User: The target is the plasmid stabilization system protein ParE from Flavobacteriaceae.

Target sequence: MEEVIWTEIAVNDIKIIWQFYAEKDLVVANKIVDKIYLTGKNIKYPQQYQIDETLGLPFRRMIVMHFKLIYIEFENKILITNVFDTRQDPSKLKL

Starting nanobody, numbered sequentially along its chain: DVQLVESGGGLVQPGGSLRLSCAASESIFSNGTMAWYRQGPGEQRELVAVITLLGITRYADSVKGRFTISRDNAKNMVYLLMSNLRPEDTAVYYCNRNGEDPWGQGTQVTVSS

This is the structural model for those sequences.
Amino acid sequence: MEEVIWTEIAVNDIKIIWQFYAEKDLVVANKIVDKIYLTGKNIKYPQQYQIDETLGLPFRRMIVMHFKLIYIEFENKILITNVFDTRQDPSKLKL
Amino acid sequence: DVQLVESGGGLVQPGGSLRLSCAASESIFSNGTMAWYRQGPGEQRELVAVITLLGITRYADSVKGRFTISRDNAKNMVYLLMSNLRPEDTAVYYCNRNGEDPWGQGTQVTVSS
Repeated sequence: MEEVIWTEIAVNDIKIIWQFYAEKDLVVANKIVDKIYLTGKNIKYPQQYQIDETLGLPFRRMIVMHFKLIYIEFENKILITNVFDTRQDPSKLKL
Repeated sequence: DVQLVESGGGLVQPGGSLRLSCAASESIFSNGTMAWYRQGPGEQRELVAVITLLGITRYADSVKGRFTISRDNAKNMVYLLMSNLRPEDTAVYYCNRNGEDPWGQGTQVTVSS
């Protein structure tokens, strides 16, 4: 199994998501970010999920609730690079 | 069984410091965001500080700048470093996940001259 690492960009994406939902209900916000983290942590191998159709190789994506986790394989590790709200405009995703 | 064990409380003078510790069972700790709450005499339990699995934090306004929450995922521990303590910080302090059962016994902090 590959080690899963969260980049600074991905952590900041999660922080923004957490702050947004915490404005209404902190418990809901906590459950959302816990689900995102635990699901991403459970990625077992690089090809487990499909290539992201917008970003293309080498980026792969998985869906958690209405969020998209973007990851790559690097030096036998899985790097989660972004967490994107699928209700947002995809053109705003920057790497 | 699921266990939450708070420790590190005590009697301290105003302006003093304490470090609280929370040992949680792995299933509580490894599965979620953790928080410290406090309950003063005759008061409702209130949120003090929150820390996510990735180390993102938030604090109640009344403790911001004085308290620091941290976690050690390898030891399944959550900590609360309390500095510049005031009499109004007197309470039983609890660690918990999302304000839900189970609750520990808590640890008493008393700030008195």

All structures and effects discussed here are computed, and none is measured in an experiment.

What happens when the nanobody takes the replacements L54F and D101E?

Advisor: Computed binding goes up, and this mutant becomes the working design. In CDR2, L54 lies against the target's W6, V11, I14 and Y37. F54 trades V11 for V33, while binder T52 also reaches V33 and binder I56 loses V11. Position 101 in CDR3 makes no lasting contact either way. An aromatic ring in this hydrophobic patch is the likelier cause, though the replacements are not separated.

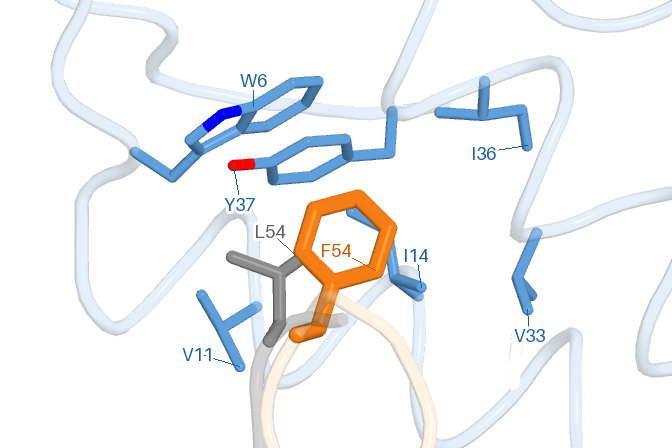
L54F among target W6, V11, I14, V33, I36 and Y37, with the old side chain gray, the new one orange and target residues blue. In every panel, a dashed line is a polar contact in that particular model; the description keeps to bonds found in a majority of the models.

User: What about G32L with F54V?

Advisor: The mutant is a far poorer predicted binder, with no reliable placement on the target. Valine may be too small for the patch F54 covers, and leucine may crowd CDR1 where G32 just grazes target D34. Either could be responsible.

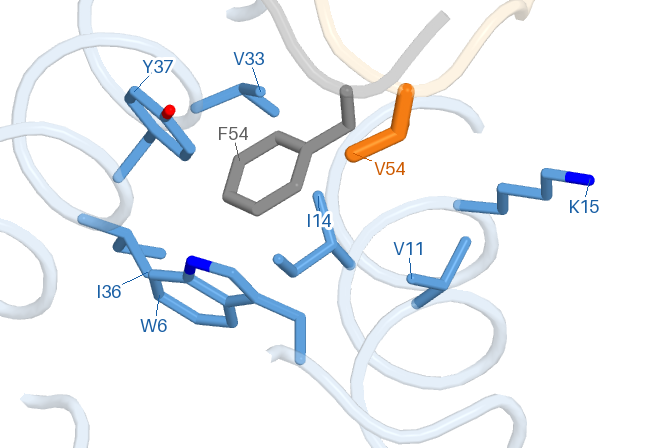
F54V with target W6, V11, I14, K15, V33, I36 and Y37.

User: And N31S together with T52L?

Advisor: Computed binding drops sharply. Binder position 31 in CDR1 only skims the target before and after. L52 in CDR2 keeps target W18 but loses V33, while binder L53 slips off D34 and I56 off I14. Leucine may be displacing the loop, but N31S could contribute too.

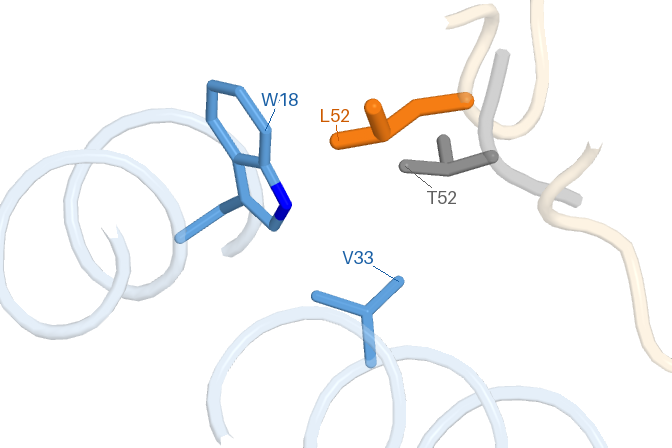
T52L beside target W18 and V33.

User: What does T52N do on its own?

Advisor: Predicted binding is about the same, so the working design keeps T52. N52 holds target V33, but both it and binder V50 lose W18. New hydrogen bonds may compensate, from the backbone of binder L53 to target D34 and from binder N98 to the backbone of target V27.

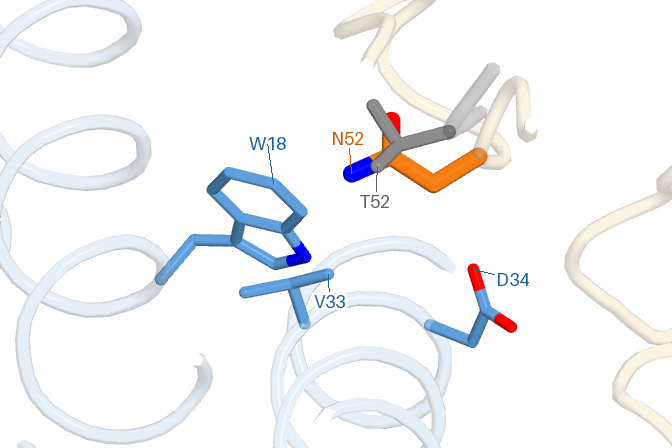
T52N with target W18, V33 and D34.

User: How does S30Y in CDR1 fare?

Advisor: It leaves computed binding essentially unchanged and is not kept. S30 only brushes target L38, and the tyrosine finds no lasting partner, so it presumably sits outside the interface.

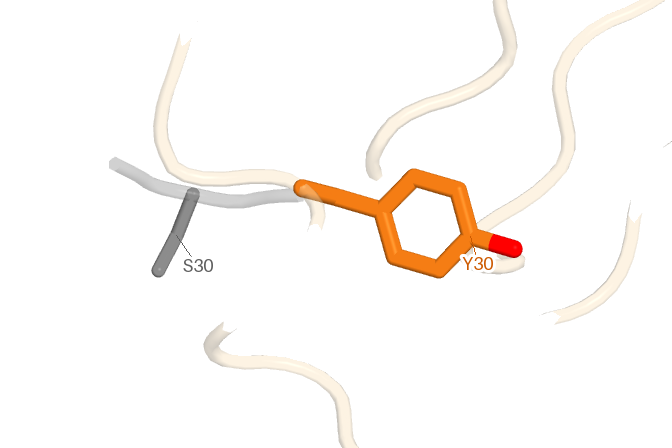
S30Y, with no target residue near enough to draw.

User: What is the effect of L53W?

Advisor: This mutant is predicted to bind more weakly. L53 in CDR2 nestles against target D34, Y37 and L38. Tryptophan keeps only Y37, albeit with a hydrogen bond, and binder V50 and N98 lose their packing on target W18 and V27. The large ring seems to fit this helix surface less well.

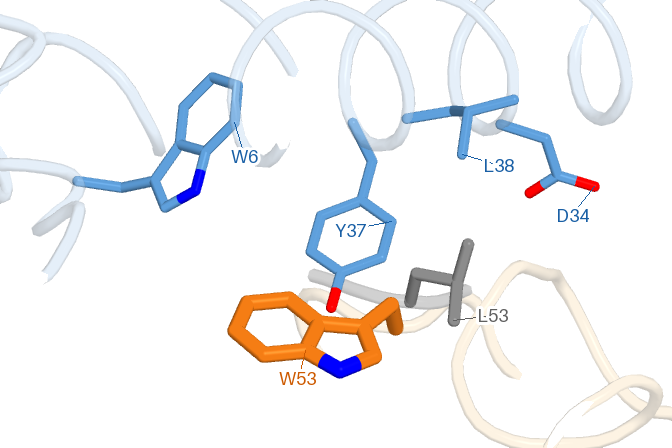
L53W with target W6, D34, Y37 and L38.

User: Suppose T33N is combined with L53Y.

Advisor: Computed binding goes down a long way, and no convincing complex emerges. T33 in CDR1 rests on target N30 and hydrogen-bonds to D34 through both backbone and side chain. Asparagine could upset that geometry, or tyrosine could be too bulky for the L53 site.

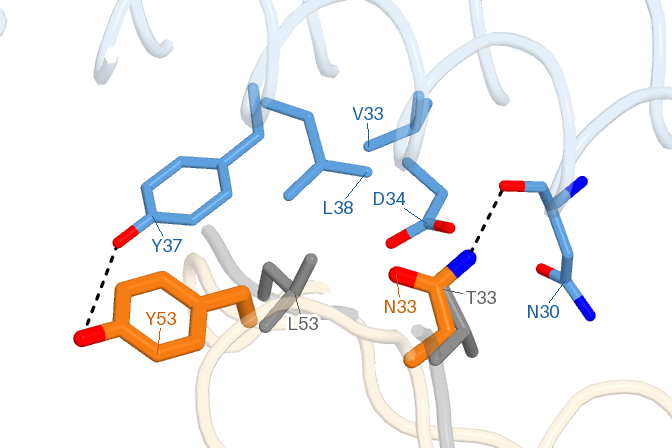
T33N and L53Y with target N30, V33, D34, Y37 and L38.

User: What about F54Y?

Advisor: It makes a much poorer predicted binder, lacking a dependable bound position. The only addition is a hydroxyl, which suggests that the patch formed by target W6, I14, V33 and Y37 offers it no room or no polar partner.

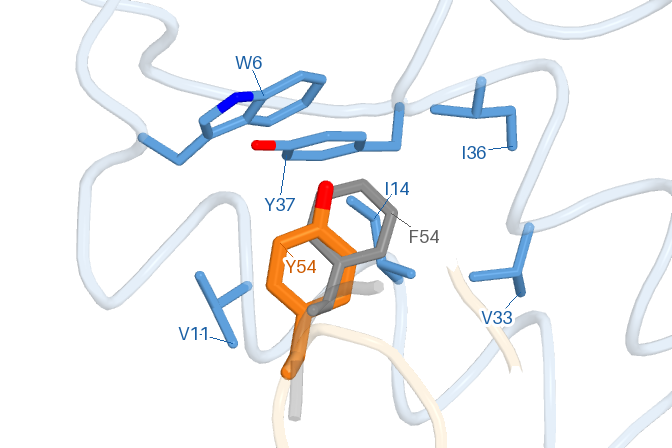
F54Y among target W6, V11, I14, V33, I36 and Y37.

User: And T52L paired with F54L?

Advisor: The pair is predicted to bind much more weakly. L52 touches target W18 and V33 just as threonine does, while L54 keeps W6, I14 and Y37 but gives up V33. So modest a shift hardly explains the size of the drop. Both mutants carrying T52L fall steeply, which casts suspicion on it without isolating it.

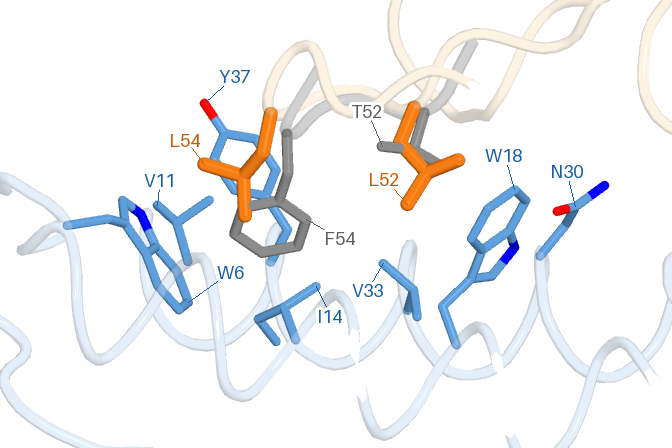
F54L and T52L with target W6, V11, I14, W18, N30, V33 and Y37.

User: What does I56V do?

Advisor: Computed binding falls steeply, and the nanobody has no trustworthy placement. I56 in CDR2 lies on target I14, K15 and W18. Valine is only a carbon smaller, so this site appears to need enough nonpolar bulk to reach the helix.

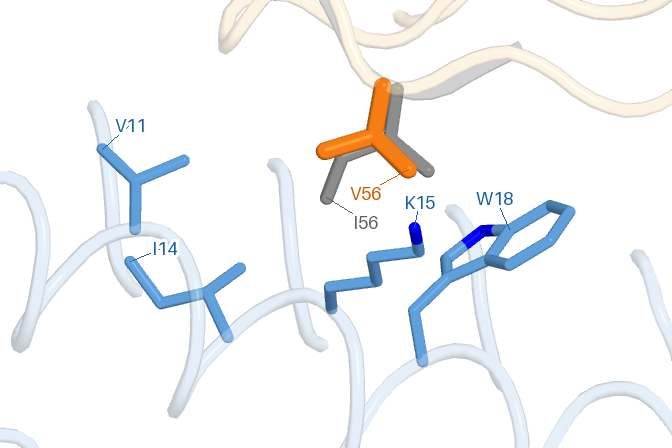
I56V beside target V11, I14, K15 and W18.

User: How about T52E with N98G?

Advisor: This is a far poorer predicted binder, with no credible complex. Glycine removes the CDR3 side chain that touches target V27 and hydrogen-bonds to N30, while glutamate brings a charge next to target W18 and V33. Their effects cannot be told apart.

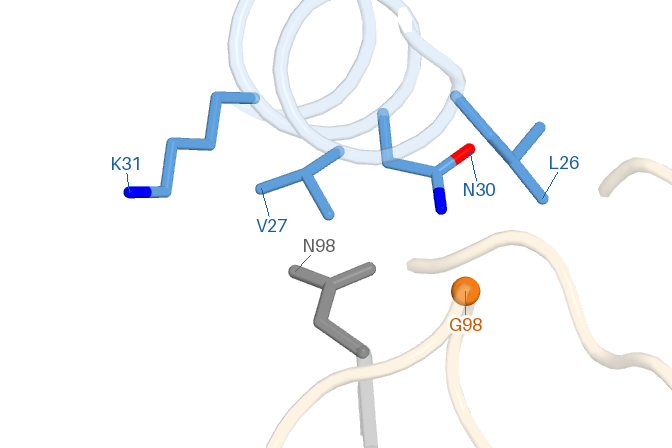
N98G with target L26, V27, N30 and K31.

User: What happens with S30P and T57N?

Advisor: Predicted binding hardly moves, and neither is carried forward. P30 makes no lasting contact, and N57 in CDR2 just grazes target W18, where threonine had no regular partner. Binder L53 loses its packing on target D34, but both replaced positions look peripheral.

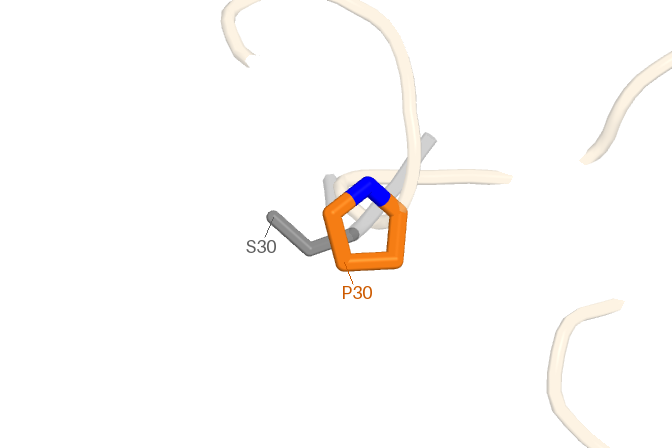
S30P, with no target residue within drawing range.

User: And I56F?

Advisor: The mutant is predicted to bind more tightly and becomes the working design. F56 keeps target I14, K15 and W18 and extends to V11, so the larger ring probably covers this helix face more fully. Nearby, binder V50 shifts from target W18 to L26, binder R58 also reaches L26, and the backbone of binder L53 gains a hydrogen bond to target D34.

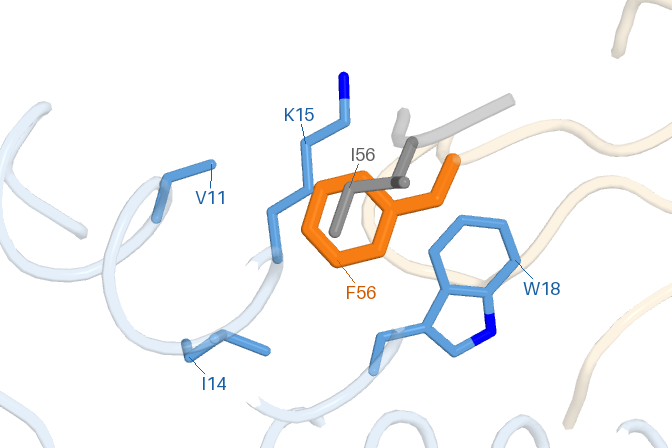
I56F with target V11, I14, K15 and W18.

User: What does N31H do?

Advisor: Computed binding stays about level, so N31 remains. Both side chains only skim target L38, which fits a position at the rim of the interface.

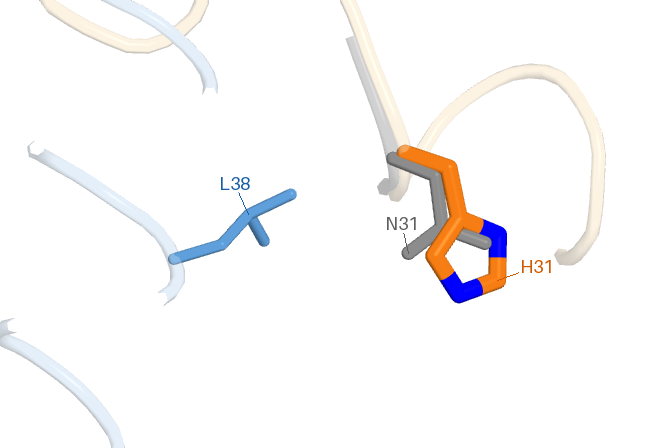
N31H near target L38.

User: What about F56Q?

Advisor: It is predicted to bind far more weakly. Glutamine still touches target I14, K15 and W18, but swaps packing on V11 for a hydrogen bond to its backbone. Binder R58 picks up target A22, while binder L53 loses its hold on D34 and L38. Polar bonds apparently cannot stand in for the ring's nonpolar surface.

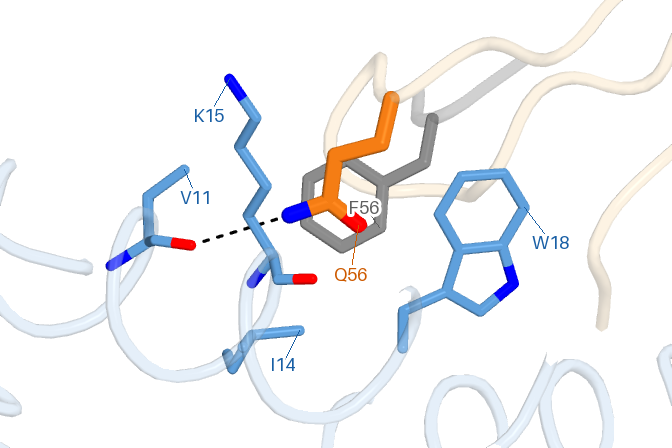
F56Q beside target V11, I14, K15 and W18.

User: And G32S together with F56E?

Advisor: Computed binding goes down sharply. S32, like glycine, merely brushes target D34. E56 forms a salt bridge with target K15 and keeps W18, but abandons V11 and I14. Binder T52 also loses target V33, and binder L53 loses L38 and its hydrogen bond to D34. Lost hydrophobic packing is the likely cause, although G32S is not tested alone.

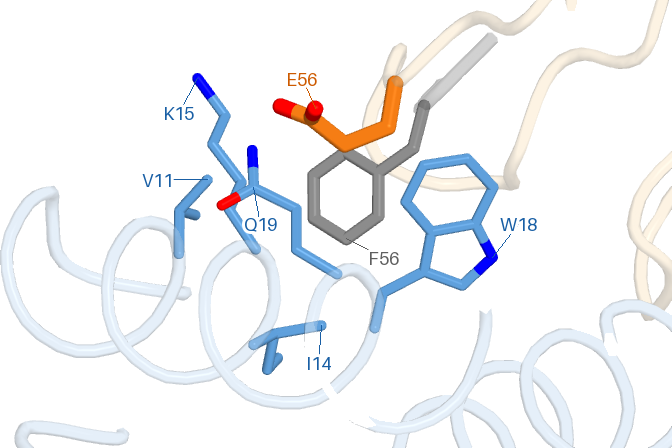
F56E with target V11, I14, K15, W18 and Q19.

User: How do T33L and N98W fare together?

Advisor: They give a much poorer predicted binder that finds no reliable placement. Leucine cannot make the side-chain hydrogen bond from T33 to target D34, and tryptophan is much bulkier than N98, which bonds to target N30 and the V27 backbone. Either change could disrupt this polar region.

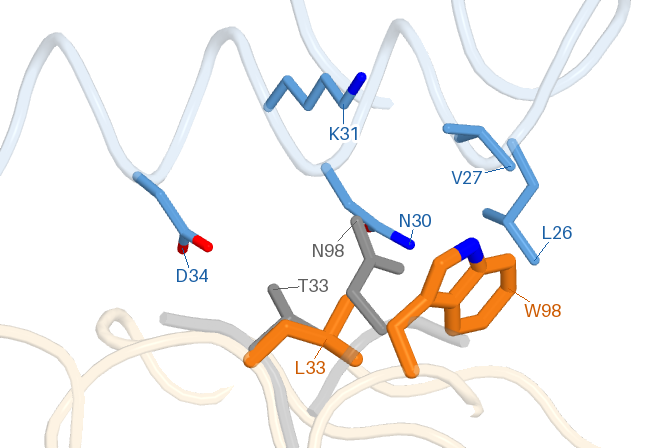
N98W and T33L with target L26, V27, N30, K31 and D34.

User: What is the effect of R58K?

Advisor: Predicted binding is much the same, and R58 stays. Lysine at this CDR2 position lies against target W18 and L26 as arginine does, suggesting that the long side chain matters more than the particular charged group.

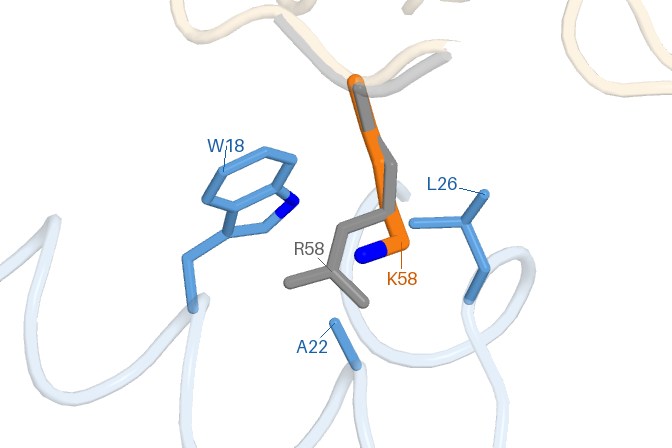
R58K with target W18, A22 and L26.

User: Which design comes out best overall?

Advisor: The one carrying L54F, D101E and I56F, which is predicted to bind far more tightly than the starting nanobody and has a confidently modelled interface.

Final sequence: DVQLVESGGGLVQPGGSLRLSCAASESIFSNGTMAWYRQGPGEQRELVAVITLFGFTRYADSVKGRFTISRDNAKNMVYLLMSNLRPEDTAVYYCNRNGEEPWGQGTQVTVSS

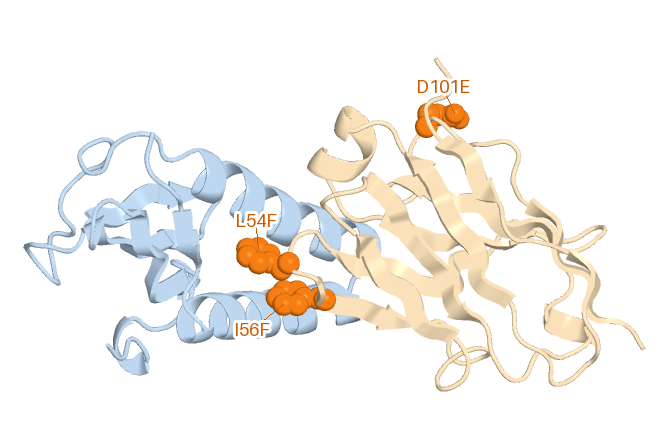
The whole final complex, with the target pale blue, the binder pale orange and side chains that differ from the start as orange spheres.

User: So what does this target want from a binder?

Advisor: The predictions favor a hydrophobic CDR2 laid against the target's helices. Phenylalanine is preferred at binder position 54, against target W6, I14, V33, I36 and Y37, and at 56, against V11, I14, K15 and W18. Leucine suits 53, beside target D34, Y37 and L38. Position 52 accepts threonine or asparagine, and 58 takes arginine or lysine.

Polar contacts complete the modelled interface: binder T33 with target D34, N98 with target V27 and N30, and E100 in a salt bridge with target K31. T33 and N98 look worth keeping, though they are replaced only in pairs, and E100 is never varied. Replacements at binder positions 30, 31 and 57 bring no predicted gain.

The predictions argue against tyrosine at 54, tryptophan at 53, and smaller or polar side chains at 56, even when these add a hydrogen bond or salt bridge. With less certainty, they also disfavor smaller side chains at 54 and leucine or glutamate at 52.